Binding an acidic helical surface on a GntR family regulator

A surface that sets charged side chains beside hydrophobic ones asks two things of a binder: to cover the nonpolar groups, and to compensate the polar groups for the water they lose. The site considered here, on a GntR family transcriptional regulator from Nocardioidaceae, has leucines and a phenylalanine lying among several glutamates, a serine and a few arginines.

Target sequence: MRRRRPPRGPTARHRRRWPPALRGRRSPRGTGRRSGARETRPHPRRCPGLQNGAMAGPATPPKTPFTPLSVEHASTVSRVAAEIRRAVFEGELESGTPLREVALAESFGVSRPTVREALTVLVAEGLATREPHRGVMVATPRADSVRDVCRARWVLEGAGVLAWPEADDVRRARVRTTLDAYTAAVRSGEASYEELNERHLAFHVSLVELTGIQRLVQMAEALMDELRLALAQVERIDRNAHDEAGSHEGLVELLEAGRIDGPDGAHAFLRHHIEHAEVKIVEALGLE

Starting minibinder, 89 residues: DDEVERNLRELMRLLRRYFRNPSRRTRYRIFRFIRRRFGIEDPDDAIEVARLIKRYLRRQGASPRTMLKINRFLMLFFVYMEDYFRDQQ

Modelled complex:
Amino acid sequence: MRRRRPPRGPTARHRRRWPPALRGRRSPRGTGRRSGARETRPHPRRCPGLQNGAMAGPATPPKTPFTPLSVEHASTVSRVAAEIRRAVFEGELESGTPLREVALAESFGVSRPTVREALTVLVAEGLATREPHRGVMVATPRADSVRDVCRARWVLEGAGVLAWPEADDVRRARVRTTLDAYTAAVRSGEASYEELNERHLAFHVSLVELTGIQRLVQMAEALMDELRLALAQVERIDRNAHDEAGSHEGLVELLEAGRIDGPDGAHAFLRHHIEHAEVKIVEALGLE
Amino acid sequence: DDEVERNLRELMRLLRRYFRNPSRRTRYRIFRFIRRRFGIEDPDDAIEVARLIKRYLRRQGASPRTMLKINRFLMLFFVYMEDYFRDQQ
Repeated sequence: MRRRRPPRGPTARHRRRWPPALRGRRSPRGTGRRSGARETRPHPRRCPGLQNGAMAGPATPPKTPFTPLSVEHASTVSRVAAEIRRAVFEGELESGTPLREVALAESFGVSRPTVREALTVLVAEGLATREPHRGVMVATPRADSVRDVCRARWVLEGAGVLAWPEADDVRRARVRTTLDAYTAAVRSGEASYEELNERHLAFHVSLVELTGIQRLVQMAEALMDELRLALAQVERIDRNAHDEAGSHEGLVELLEAGRIDGPDGAHAFLRHHIEHAEVKIVEALGLE
Repeated sequence: DDEVERNLRELMRLLRRYFRNPSRRTRYRIFRFIRRRFGIEDPDDAIEVARLIKRYLRRQGASPRTMLKINRFLMLFFVYMEDYFRDQQ
């Protein structure tokens, strides 16, 4: 058992702010979605600078007015953004650190416009913020935001867990697949904090997928984007990935056994897990 | 001059040890070495010293992979220098 397991706090803290609205909800009725054309992403689709055809190298030349030089520039912007992103997730750049264009351009040997575009990517990803007259800095998770997001997660993920008995086999298998991908990354000992974070959040989104309601999945993805920096920071500080993988395995075992409702079921387990995560994030990051 | 060259050679030894076994403590010790031994007094000095370090490493035949490590190191050095100048006010 890991030393960093959070203490079991007073039960009153676990219950005083939690919404009751979805506790009695059974399974979602419909599985019929409109089209499956939605743009759902585990994570990389929110790196907006360079995802499109320039990276994919289409079988035919692009018909845009841009020349091949646009492809090379976009690749450089993506590389600079990736190096800064890695440094943020690895804790080399802390929350509130200024990201100065001149210094970054000098350090990487690139133009200032290239750095500006890379910083724009990081701002769009929520890893950096623009401040008037102060420029760009590494984003700082806020306690009120973490608490609000964790409560919203409980509503959405809880609905997903309650929908397990009515979910199809593809959605149920997805929950196991995303957990196994996270667990494998943890066990390898070679995954970056960025990779661990991405797979961890994909697991939680897969719980909401059990509802079969794409609008809720999109909301869950947006919520996870708001948490990604805070969760990555907690993982690095507390080194809790093995405990998290074990806890999630316990949840999925309850689901697979059909133990959904009641005080010993998956729904109650998830509630305590998210309540614990809220407290852990705020406490471990000193956000109070 | 001779002092600058000695400082660059010593820095190179420090960086080689650092890249073999990176640590936050060792990184900050090297940052302080650079600030003090190259007489950095303002942000423009920090940029000029970074250019000097990169030019020296290129002359020593540093590989593209080594230059990437230096780029990352200098990114963090500029963060250190920004904090240092802010604390001087």

All structures and effects on binding are computed rather than measured, and they may be mistaken.

At the start, binder helix 3 brings I47, R51 and K54 to target E106. Helix 4 lays N71, L74, M75, L76, F78 and V79 across the site, flanked by salt bridges from R72 to target E83 and from E82 to target R100. On helix 2, R24 pairs with target E94. Each round changes the best design so far and is compared with it.

Round 1. The binder changes K54R+R72N+F78Q have a strongly negative predicted effect. Previously, K54 and R72 pair with target E106 and E83, while F78 rests on target A103, E106 and S107. The variant cannot be placed reliably, so its contacts are unknown. Losing a positive charge or an aromatic ring could matter, but the three changes cannot be separated. The starting design stays.

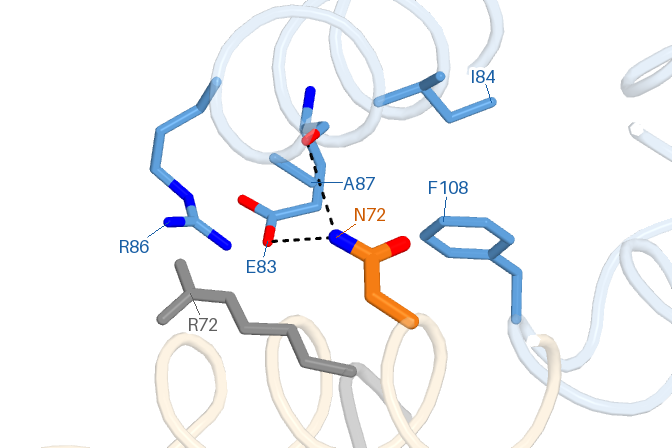
Binder change R72N, with the old side chain in gray, the new one in orange, and target residues including E83, R86 and F108 in blue. Dashes in these pictures mark polar contacts in a single prediction; the text counts only contacts that most of the models share.

Round 2. With M75T, in helix 4, the design ranks better. Methionine lies against target L93, L104 and F108, whereas the shorter threonine hydrogen-bonds to target S107. The binder shifts, and its L68 gains contact with target E83. The new bond and altered seating may together outweigh the lost hydrophobic packing. T75 is carried forward.

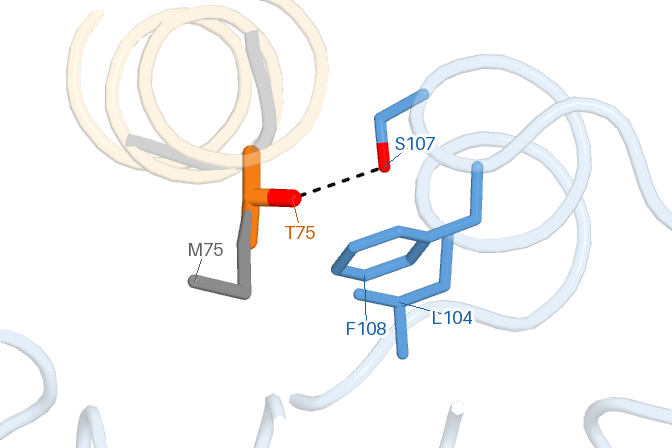
M75T beside target L104, S107 and F108, with the old binder laid onto the new pose.

Round 3. F78L makes the design much less likely to bind, by the model. The phenylalanine on helix 4 spans target A103, E106 and S107, and with leucine no dependable arrangement emerges. Leucine is also hydrophobic, which suggests that the ring's size or flat shape matters against this target helix. F78 stays.

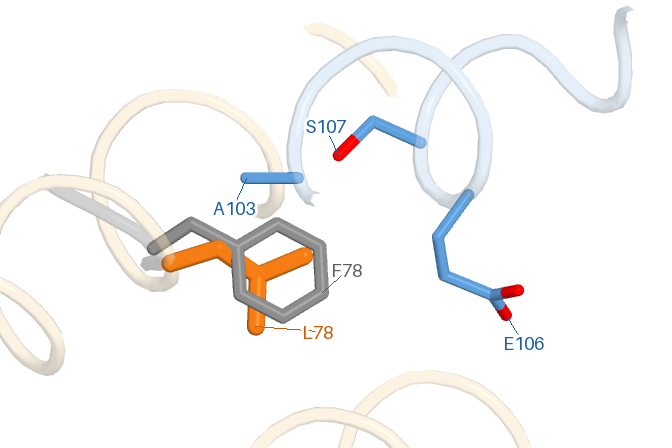
F78L with target A103, E106 and S107.

Round 4. The combination R35Y+R51H+L76Y ranks far worse and is set aside. R35, on helix 2, has no lasting target contact, but R51 forms a salt bridge with target E106, and L76 touches target E92 and L93. The new complex is too uncertain to read. A mostly neutral histidine may forfeit the salt bridge, or tyrosine may crowd position 76, but neither cause is isolated.

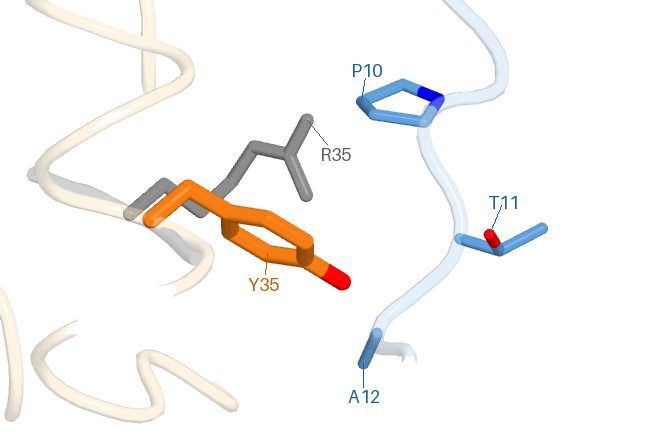
R35Y near target P10, T11 and A12, with the variant laid onto the earlier design's pose.

Round 5. With N71K+T75M+F78L, all in helix 4, the modelled interface deteriorates sharply. K71 keeps the asparagine's contacts with target S107 and F108 and adds a hydrogen bond to the F108 backbone. M75 reaches target L93, A103 and L104 and bonds to S107 through its backbone. However, L78 lacks the ring's contact with target S107, and in the shifted pose binder R72, L74 and V79 lose their packing against target R86, S107 and T97, respectively. Given round 3, F78L could be enough to explain the decline. None of the changes is kept.

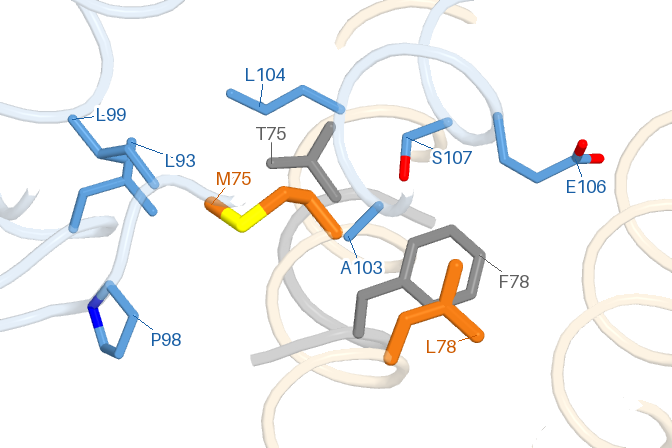
T75M and F78L among target residues including L93, A103, L104, E106 and S107.

Round 6. For R51N, on helix 3, the predicted effect is strongly negative. Arginine both lies against target E106 and pairs with its carboxylate, while the asparagine variant has no trustworthy placement. A short, neutral amide probably lacks both the reach and the charge for this role. R51 is retained.

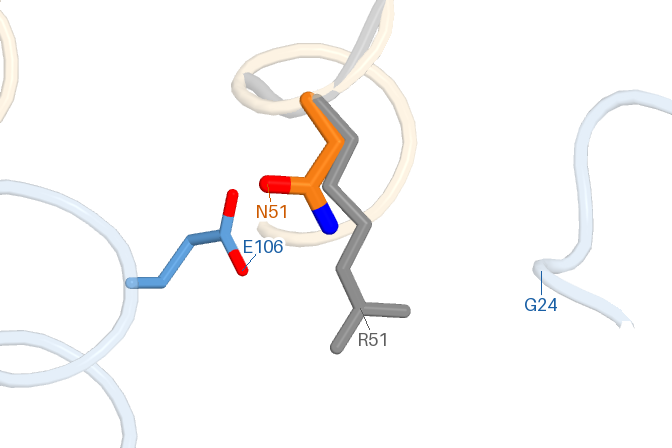
R51N with target G24 and E106, the variant superimposed on the earlier design's pose.

Round 7. T75D ranks far worse. The threonine hydrogen-bonds to target S107, and with aspartate the model finds no convincing complex. Methionine's contacts show how close this position is to nonpolar target residues, so the likely cost is stripping water from a carboxylate in hydrophobic surroundings. The best design so far keeps T75.

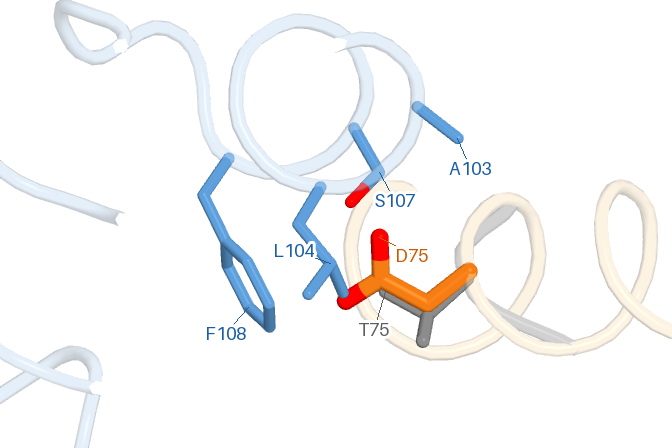
T75D near target A103, L104, S107 and F108, with the variant laid onto the earlier design's pose.

Round 8. With D83N, the modelled interface improves. Neither side chain at this helix 4 position makes a persistent target contact, so direct contacts do not explain the gain, although the pose shifts. Removing a negative charge may ease the approach to a glutamate-rich surface. N83 joins T75 in the best design so far.

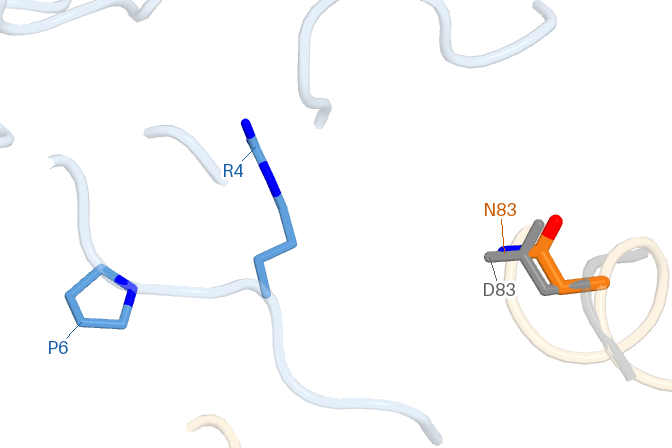
Binder change D83N with target R4 and P6.

Round 9. P43L, in helix 3, leaves the design much less likely to bind, by the model. Neither proline nor leucine steadily touches the target. Yet the binder shifts: its L68 leaves target E83, its E82 leaves target P98, and its R86 moves away from the like-charged target R100. Proline restricts the backbone, so its replacement may act indirectly on how the helices sit. The change is not kept.

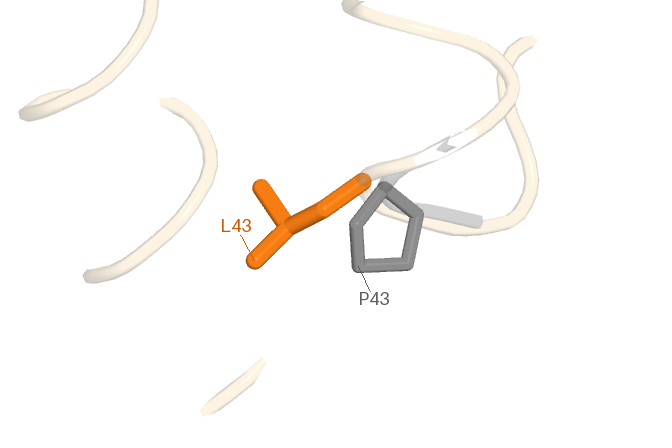
P43L, with no target residue close enough to be drawn.

Round 10. F78L, now in the design carrying N83, ranks far worse. Of the ring's target partners, A103, E106 and S107, leucine keeps only E106, and the binder adopts a different pose. This agrees with round 3 and suggests that the broad ring helps to seat helix 4. F78 stays.

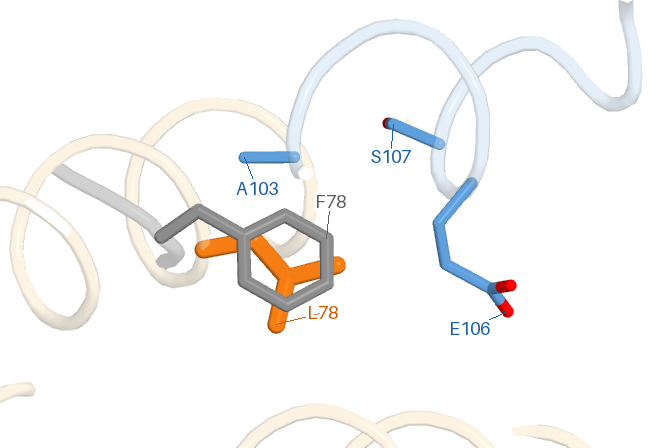
F78L beside target A103, E106 and S107.

Round 11. The predicted effect of F78Y is strongly negative. Tyrosine preserves the ring that covers target A103, E106 and S107, but the variant cannot be positioned with confidence. Its added hydroxyl may lack room or a hydrogen-bond partner. Together with the leucine results, this points to a close fit for phenylalanine, which is retained.

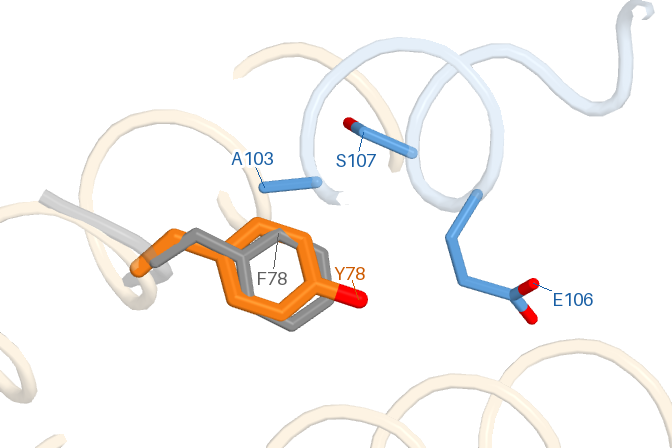
F78Y with target A103, E106 and S107.

Round 12. With K54G, the design ranks far worse. The helix 3 lysine holds target E106 by both a salt bridge and a hydrogen bond to its backbone. Glycine has no side chain to do either and may also loosen the helix, and no reliable complex is predicted. K54 stays.

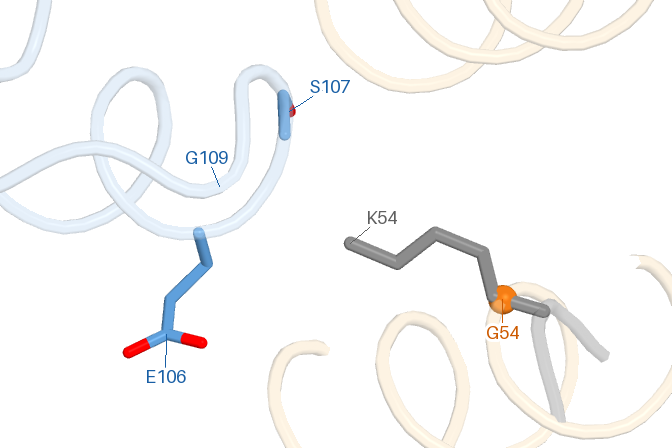
K54G near target E106, S107 and G109.

Round 13. L57A has an essentially neutral predicted effect. Neither residue at this helix 3 position has a stable target partner. The pose shifts and binder R86 moves away from target R100, with no evident benefit from separating the like charges. The leucine's bulk appears dispensable for recognition, but without a gain the change is not adopted.

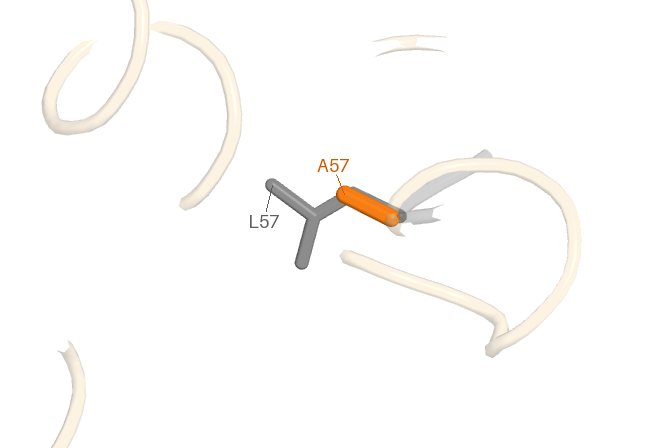
L57A, with no target residue near enough to appear.

Round 14. After R72D, the design is much less likely to bind, by the model. The helix 4 arginine pairs with target E83 and lies against target R86 despite their like charges. Aspartate might seem a partner for that target arginine, yet no credible pose results. Its short reach and repulsion from target E83 are plausible reasons. R72 is kept.

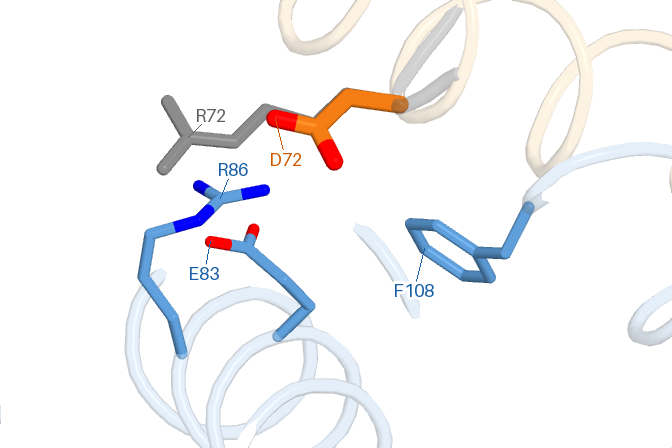
R72D with target E83, R86 and F108, the variant superimposed on the earlier design's pose.

Round 15. With P43L+N71Q+T75M, the modelled interface improves. Q71 preserves the contacts with target S107 and F108 and, one methylene longer than asparagine, adds a hydrogen bond to the F108 backbone. M75 covers target L93, L104 and F108, while its backbone bonds to S107, formerly the threonine's partner. L43 has no steady target contact. As the pose shifts, binder E82 leaves target P98 and binder R86 moves away from target R100. Combining hydrophobic packing with hydrogen bonds may explain the gain, but no single change can take the credit, and rounds 2 and 9 suggest that context matters. All three changes are carried forward.

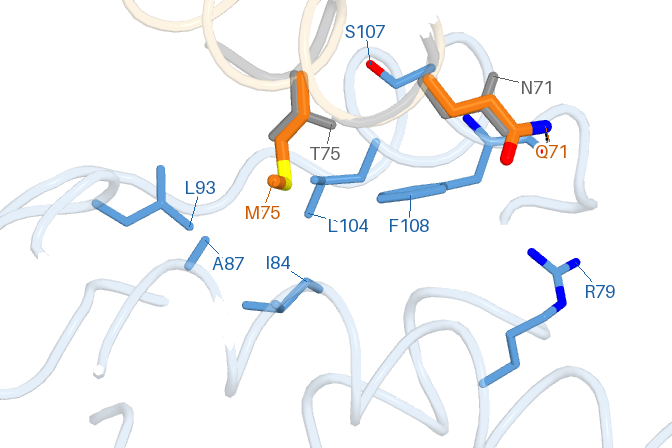
T75M and N71Q among target residues including L93, L104, S107 and F108.

Round 16. K54D ranks worse and is not kept. The lysine's salt bridge and hydrogen bond to target E106 disappear, aspartate finds no lasting partner, and the binder sits differently. As with glycine, losing the lysine's hold is the probable cause. The contacts do not explain why the drop is smaller here, though the parent designs differ.

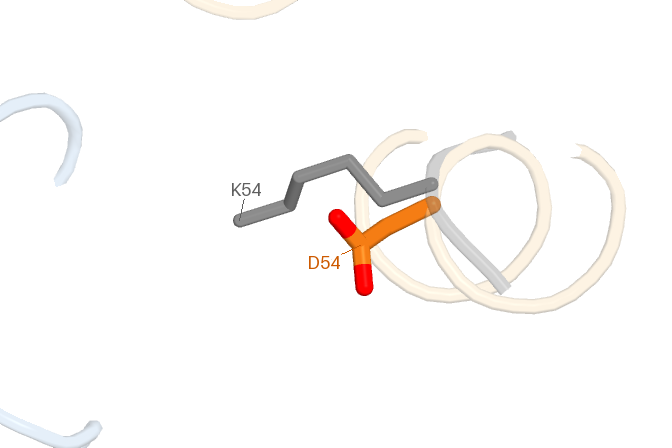
K54D, with the old binder laid onto the new pose and no target residue close enough to be drawn.

The best design overall comes from round 15. It differs from the start by P43L+N71Q+D83N, ranks far better than it, and has a confidently predicted interface.

Final sequence: DDEVERNLRELMRLLRRYFRNPSRRTRYRIFRFIRRRFGIEDLDDAIEVARLIKRYLRRQGASPRTMLKIQRFLMLFFVYMENYFRDQQ

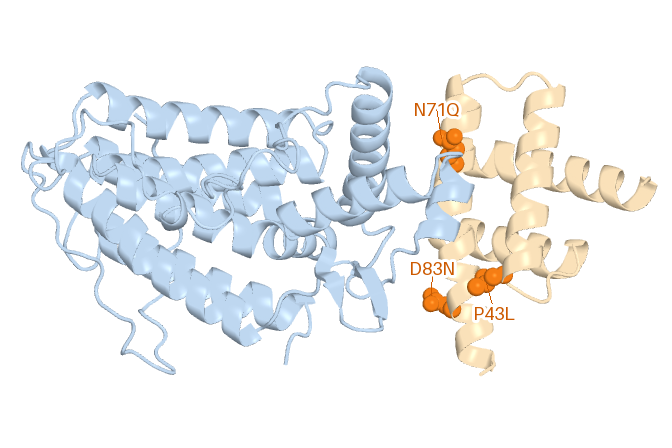
The whole final complex, with the target in pale blue, the binder in pale orange, and side chains that differ from the start as orange spheres.

For this target, the predictions favor long, positively charged binder side chains facing the glutamates: R51 and K54 at target E106, and R72 at target E83. They favor phenylalanine at binder position 78, across target A103, E106 and S107. Position 75 takes an uncharged residue, either threonine bonding to target S107 or methionine covering target L93, L104 and F108. The best combination has methionine there, Q71 reaching the target F108 backbone, and a neutral N83. Binder R24, I47, L68, L74, L76, V79 and E82 complete the interface, though none is tested alone. The predictions argue against shortening and neutralizing binder residues 51 and 54, placing aspartate at 54, 72 or 75, and treating leucine or tyrosine as a substitute for F78.